The target is a predicted DNA-binding protein from Shimia gijangensis, annotated as containing an XRE-type helix-turn-helix domain. Its site consists of two beta strands and an adjoining helical surface. A 65-residue minibinder pairs its first two strands with the target's and lays a helix alongside. Every structure and binding effect described here comes from computation; none has been measured.

Target sequence: MKLKALTAGQINSIIEDLHLSQNQAAELLSVSPETLTNLKTGKLFEFSLDALLGFMIKLGLDVEIIFTPTSDDQRPSYFVTVENKKTKVAT

Starting binder: PGVTITIRAYPRSDDRPPRVTITATDGGGRPIRSVRDRNVTEERIRAAFEKLYDAALEEERRRRS

Predicted structure:
């Protein structure tokens, strides 16, 4: 589903930003290398949303899930963001 | 009517255990209910979604009456 795809995309981006090898990433997320490959290629049928959120937690993130009823005839919306904290090094 | 679902992830800057917060807001973005949980499962997410979604709709209806 779209929310799972957005969440998996953020997870994959974080893994790339950390420069983790496939084995390192699989170990960090406590999954097999095959499972990690499915995550990286977007084969998300095997993943529940809660599993994907658990991966974010294992990557060292706090997670906030916000539910807001839409007004009127607006369609449901999904947003997944990773908030970067600036260090005191460069801004 | 539908629902907007926002997931925000924050890098932790300290060594405390990770935290998951689930918040229901009214149509104006005001928090109505929050649940904090260290263990995130599909069952807990679904149950929290149903409970908090119903609470948000009920509060919105109350404000309009």

Each step modifies the incumbent, the best design so far, and is judged against it. All substitutions are in the binder.

## Step 1: Arg19 and Ile45

Arg19 to Asp changes a second-strand residue whose backbone bonds to target Asp62 and Val63. Ile45 to Tyr changes a helix residue resting against target Asp50. The pair is expected to be neutral, and the incumbent stays. Asp19 keeps the backbone bonds, which may explain why charge reversal is tolerated. Tyr45 additionally reaches target Leu53 and Ile65, without evident benefit.

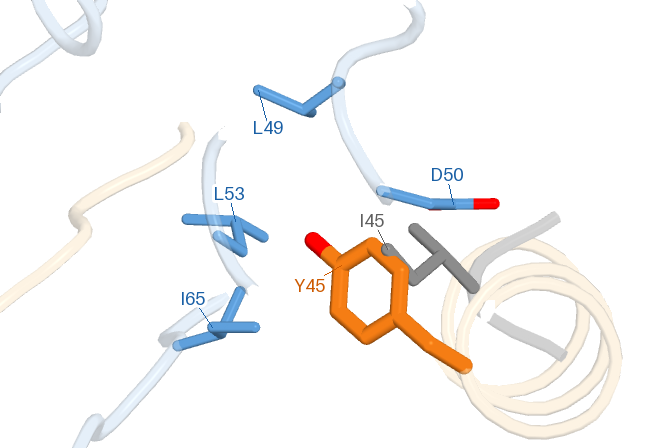
Ile45 to Tyr, with the old side chain gray, the new one orange, and target Leu49, Asp50, Leu53 and Ile65 blue. Each close-up shows one of several predicted models, with close polar atoms joined by dashes; only those that persist from model to model count as bonds in the text.

## Step 2: Pro1 and Ala24

Pro1 to Tyr and Ala24 to Met enlarge residues that graze target Thr70 and Phe67, respectively. Predicted binding hardly moves, so neither is kept. Tyr1, at the chain's tip, brushes target Asp72 and Gln74, while Met24 meets target Pro69 from the second strand. These contacts may be too peripheral to matter.

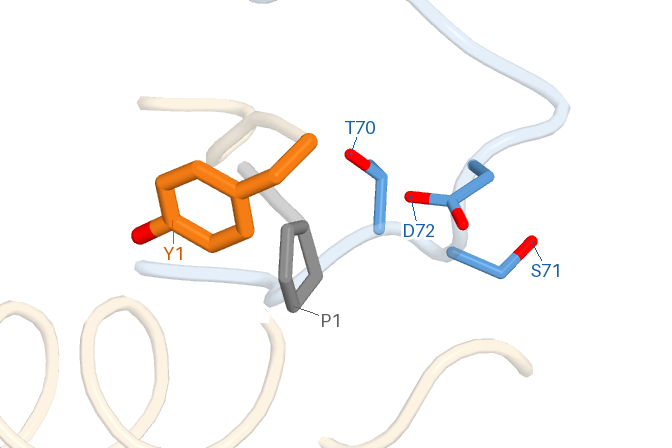
Pro1 to Tyr beside target Thr70, Ser71 and Asp72.

## Step 3: Arg8

Arg8 to Lys alters a first-strand residue that pairs with the backbone of target Glu64 and leans on target Ile66. It is expected neither to help nor to hurt, and is dropped. Lysine preserves both contacts and the positive charge, probably making it an equivalent here.

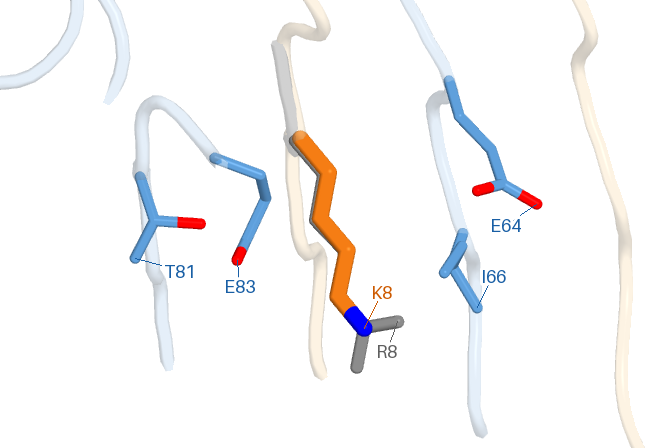
Arg8 to Lys among target Glu64, Ile66, Thr81 and Glu83.

## Step 4: Arg19 and Ile45

Arg19 to Lys, beside target Asp62 and Val63, comes with Ile45 to Asp, against target Asp50. Together they are expected to hurt, and the incumbent stands. The complex cannot be modelled reliably, so the new contacts are unknown. Asp45 is the likelier cause, since it replaces a hydrophobic group with a negative charge near a target carboxylate, but neither substitution is tested alone.

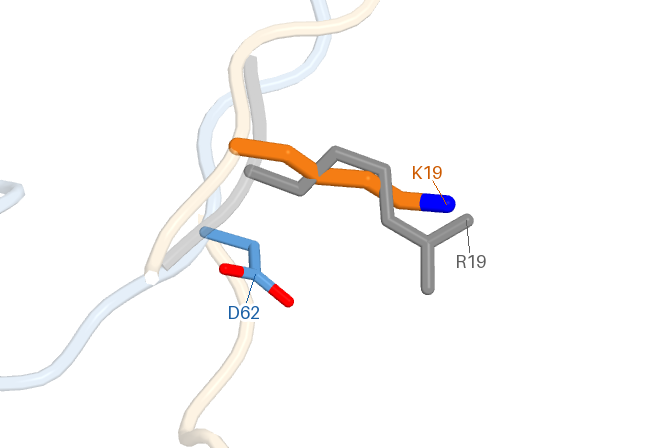
Arg19 to Lys near target Asp62.

## Step 5: Thr6 and Ser13

Thr6 to Glu affects a first-strand residue paired with target Ile66, and Ser13 to Pro a loop residue with no lasting target contact. No appreciable change in binding is expected, and both are set aside. Glu6 retains the pairing and touches target Phe79, while Pro13 stays clear. Position 6 appears to contribute mainly through its backbone.

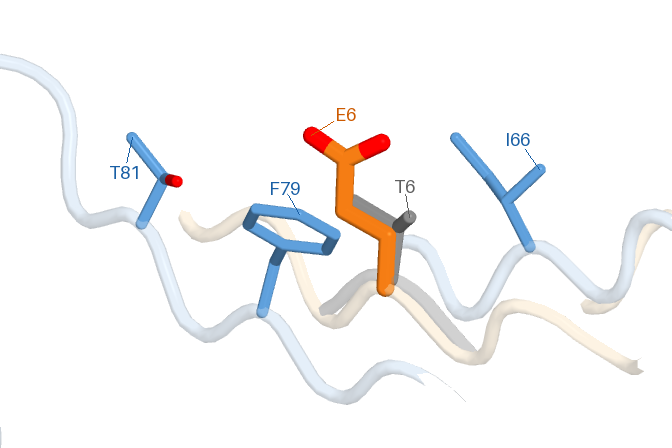
Thr6 to Glu with target Ile66, Phe79 and Thr81.

## Step 6: Arg12

Arg12 to Lys shortens a loop residue lying against target Gly60 and Asp62. The expected effect is negligible, so arginine remains. Lys12 gives up packing against Gly60 but keeps its backbone bond there and still offers Asp62 a positive neighbour, which seems sufficient.

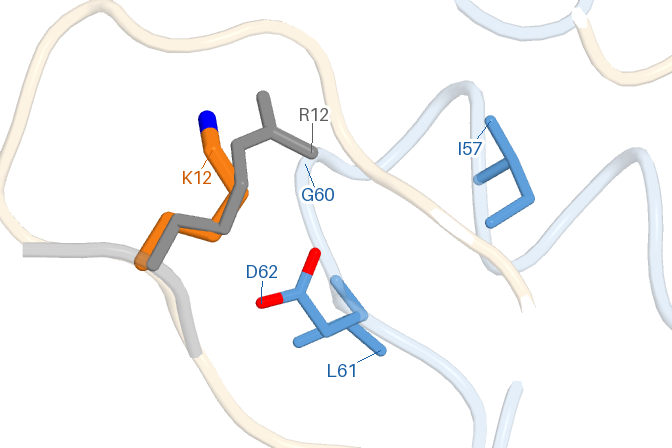
Arg12 to Lys alongside target Ile57, Gly60, Leu61 and Asp62.

## Step 7: Leu52

Leu52 to Gly removes a helix side chain that has no consistent contact with the target. This is expected to help, and the variant becomes the incumbent. Gly52 only skims target Phe67, but binder Phe49 now reaches target Leu49 and Ile65, and binder Ala56 meets Phe67. Binder Val3 loses its backbone bond to target Ser77. Although glycine usually destabilizes helices, removing bulk may let this one settle closer to the hydrophobic surface.

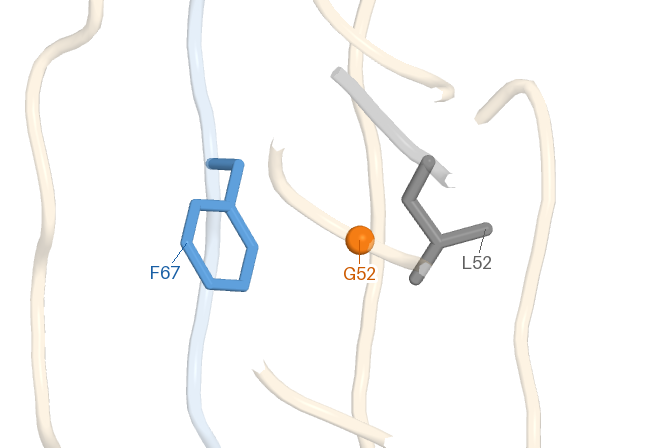
Leu52 to Gly near target Phe67.

## Step 8: Asp14

Asp14 to Glu lengthens a loop residue that lacks a regular target partner. The prediction is essentially unchanged, as is the incumbent. Glu14 carries the same charge and also fails to engage the target, the probable reason for the indifference.

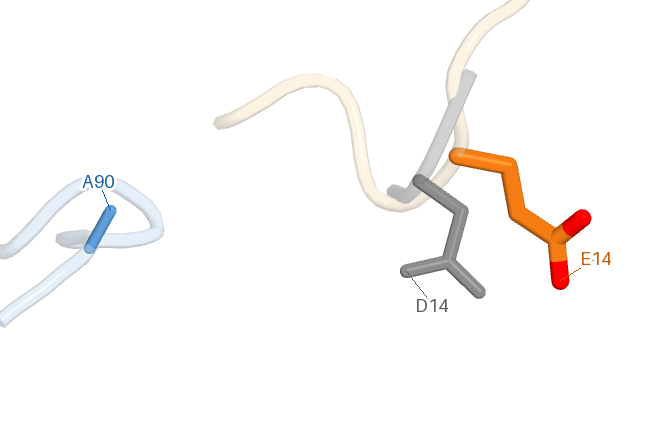
Asp14 to Glu, shown with target Ala90.

## Step 9: Thr23 and Phe49

Thr23 to Ile falls where the second strand pairs with target Ile65 and Phe67. Phe49 to Tyr adds a hydroxyl to a helix ring touching those residues and target Leu49. The combination is expected to help, and both carry forward. Ile23 keeps the pairing and adds packing against target Glu64 and Ile66, while Tyr49 retains the ring's partners. Isoleucine suits strands and offers more nonpolar surface, a plausible advantage, though the two contributions cannot be separated.

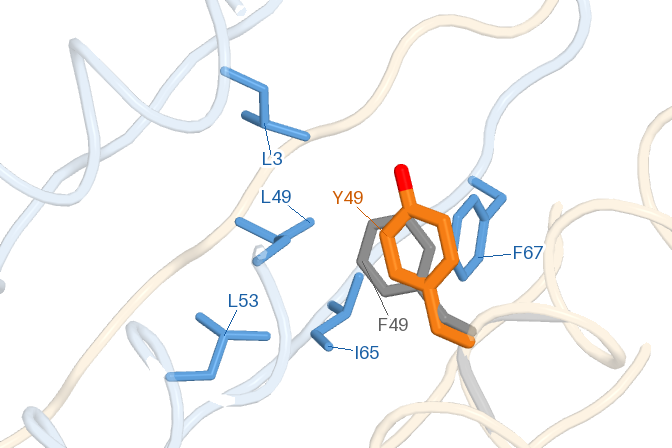
Phe49 to Tyr among target Leu3, Leu49, Leu53, Ile65 and Phe67.

## Step 10: Tyr10 and Asp37

Tyr10 to Phe takes the hydroxyl from a first-strand ring touching target Glu64 and Glu83. Asp37 to Leu changes a third-strand residue with no persistent target contact. These are expected to help greatly, and both join the incumbent. Phe10 keeps the Glu83 contact and a backbone bond to target Asp62 but leaves Glu64, and Leu37 remains off the interface. The contacts do not explain so large a gain. Easier burial of the ring or a steadier binder fold might contribute.

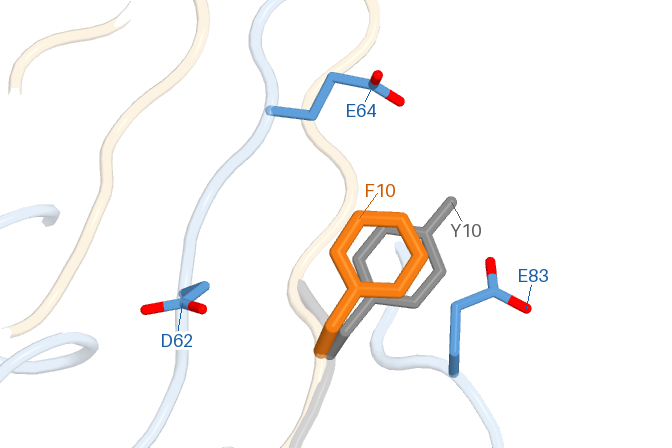
Tyr10 to Phe beside target Asp62, Glu64 and Glu83.

## Step 11: Ile7

Ile7 to Met replaces a first-strand side chain nestled among target Leu3, Leu53, Ile65 and Val80. Methionine is expected to hurt and is not adopted. It keeps those neighbours and its backbone bonds, and also reaches target Leu49 and Val63. The wider reach may not repay the loss of isoleucine's rigid, strand-favoring shape.

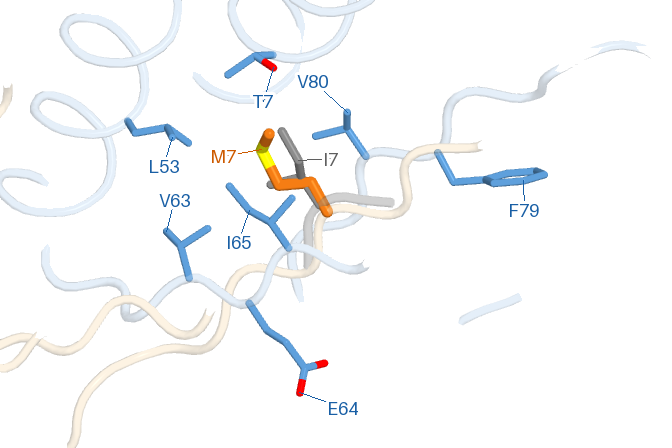
Ile7 to Met amid target residues including Leu53, Val63, Ile65 and Val80.

## Step 12: Pro18 and Val20

Pro18 to Leu and Val20 to Ile enlarge two residues around the start of the second strand, both touching target Ile57. The pair is expected to hurt, leaving the incumbent in place. Leu18 adds target Gly60, and Ile20 adds target Val63 and Ile65. However, binder Arg12 loses its packing against Gly60 and its hydrogen bonds to the backbone of target Ile57 and Leu61. Extra bulk or the loss of proline's constraint may shift the loop.

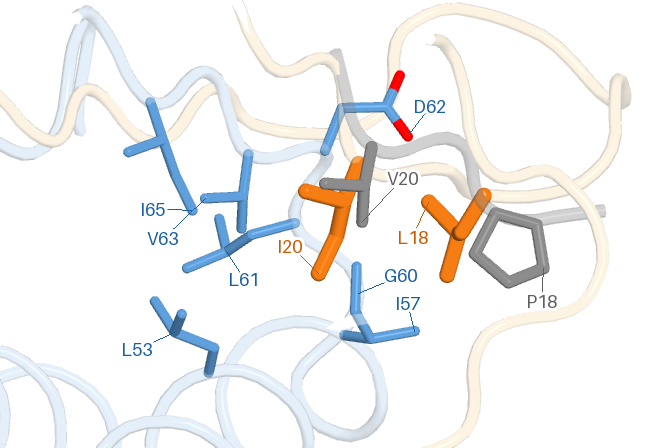
Pro18 to Leu and Val20 to Ile near target Ile57, Gly60, Val63 and Ile65.

## Step 13: Glu42

Glu42 to Ile removes a helix charge beside target Asp50 and Ala51. Binding is expected to stay level, so glutamate is retained. Ile42 touches only Asp50, suggesting that any repulsion relieved is minor or offset by lost packing.

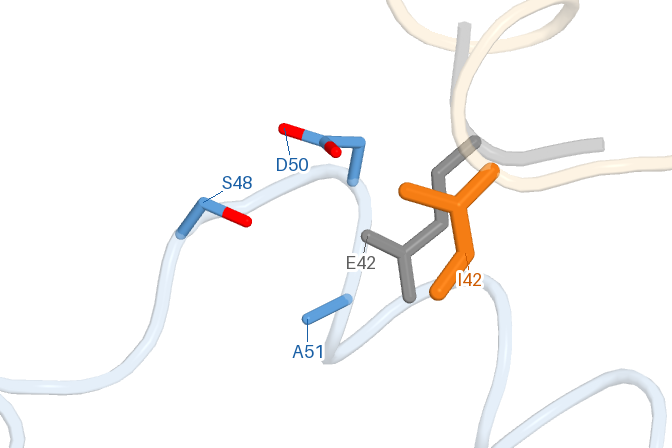
Glu42 to Ile facing target Ser48, Asp50 and Ala51.

## Step 14: Thr21 and Ile23

Thr21 to Arg changes a second-strand residue paired with target Val63 and Ile65, while Ile23 to Thr reverts one touching target Glu64 and Ile66. The predicted result is a tie, and neither is taken up. Backbone pairing survives, Thr23 loses the side-chain packing, and Arg21 meets Glu64. Either arginine compensates, or Ile23 matters less than its contacts suggest.

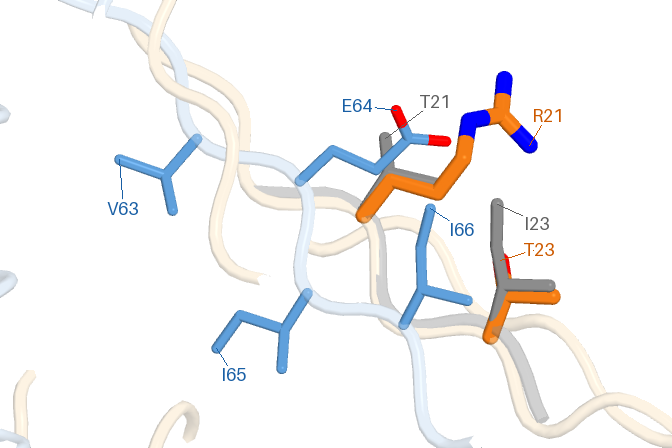
Ile23 to Thr and Thr21 to Arg along target Val63, Glu64, Ile65 and Ile66.

## Step 15: Ile7 and Glu42

Ile7 to Gln places an amide among target Leu3, Leu53, Ile65 and Val80, and Glu42 to Phe places a ring beside target Asp50 and Ala51. This is expected to hurt severely, and both are discarded. Gln7 hydrogen-bonds to target Thr7 but loses Leu3 and Ile65, and binder Ala9 parts from target Met56. Phe42 keeps its neighbours and adds target Gly54. Burying a polar group at position 7 is the likelier problem, given that position's sensitivity to methionine, although Phe42 may share the cost.

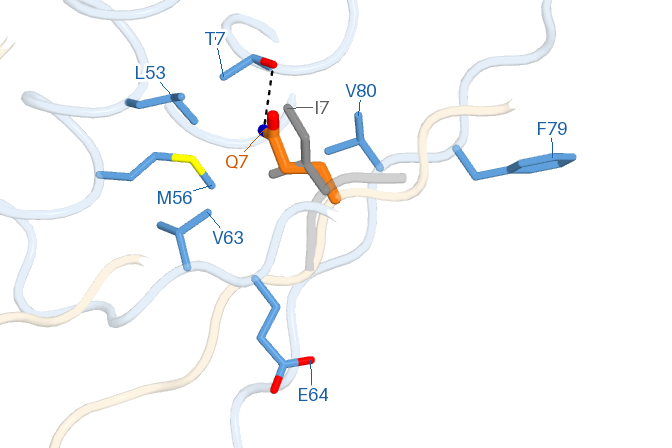
Ile7 to Gln amid target residues including Thr7, Leu53, Met56 and Val80.

## Step 16: Glu42 and Glu59

Glu42 to Gln neutralizes the residue beside target Asp50 and Ala51, and Glu59 to Lys reverses a helix charge touching target Pro69. Little difference is expected, and the incumbent holds. Gln42 gains a hydrogen bond to Asp50, while Lys59 no longer stays against the target. The two effects may be small or may cancel.

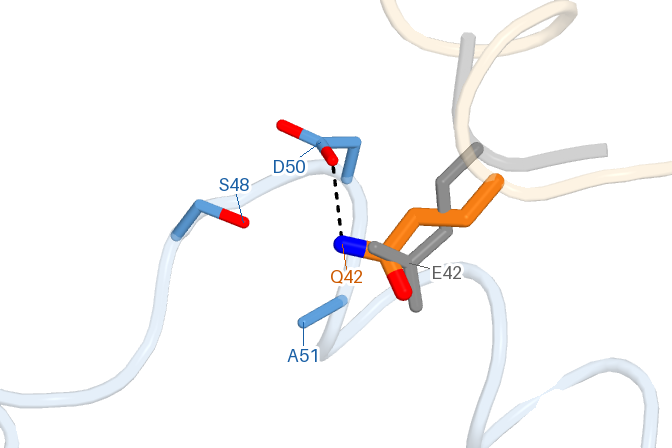
Glu42 to Gln next to target Ser48, Asp50 and Ala51.

## The resulting design

The best design is that of step 10, carrying Tyr10 to Phe, Thr23 to Ile, Asp37 to Leu, Phe49 to Tyr and Leu52 to Gly. Together these are expected to help greatly relative to the start, and the interface is modelled with confidence.

Final binder: PGVTITIRAFPRSDDRPPRVTIIATDGGGRPIRSVRLRNVTEERIRAAYEKGYDAALEEERRRRS

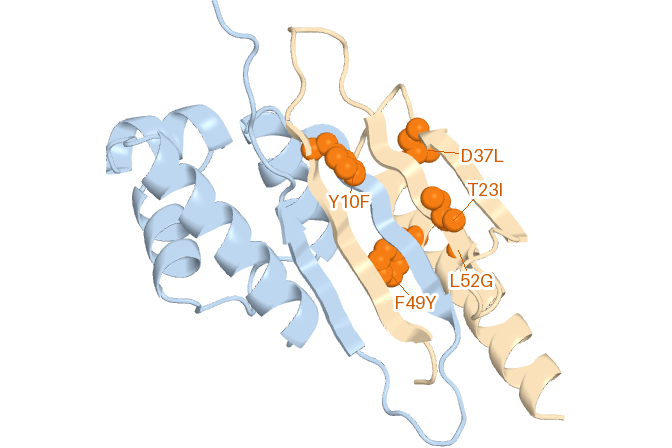
The final complex, with the target pale blue, the binder pale orange and the substituted side chains as orange spheres.

The predictions favor a binder built on backbone pairing: its first strand runs between target Asp62 to Thr68 and Ser77 to Glu83, and its second follows target Val63 to Phe67. Binder Ile5, Ile7, Ala9 and Ile22 supply hydrophobic packing. Of these only position 7 is varied, and branched, nonpolar isoleucine fares best. Binder Pro18 and Val20 are favored beside target Ile57, and either arginine or lysine serves at position 12 near target Asp62.

Against target Leu49, Ile65 and Phe67, the predictions favor a helix with an aromatic ring at 49 and glycine over leucine at 52. Tyr49 with Ile23, and Phe10 with Leu37, are supported only as pairs. The computed results argue against a flexible or polar residue at 7, enlarging 18 and 20 together, and probably an acid at 45. Extra contacts alone are a poor guide to predicted binding at this site.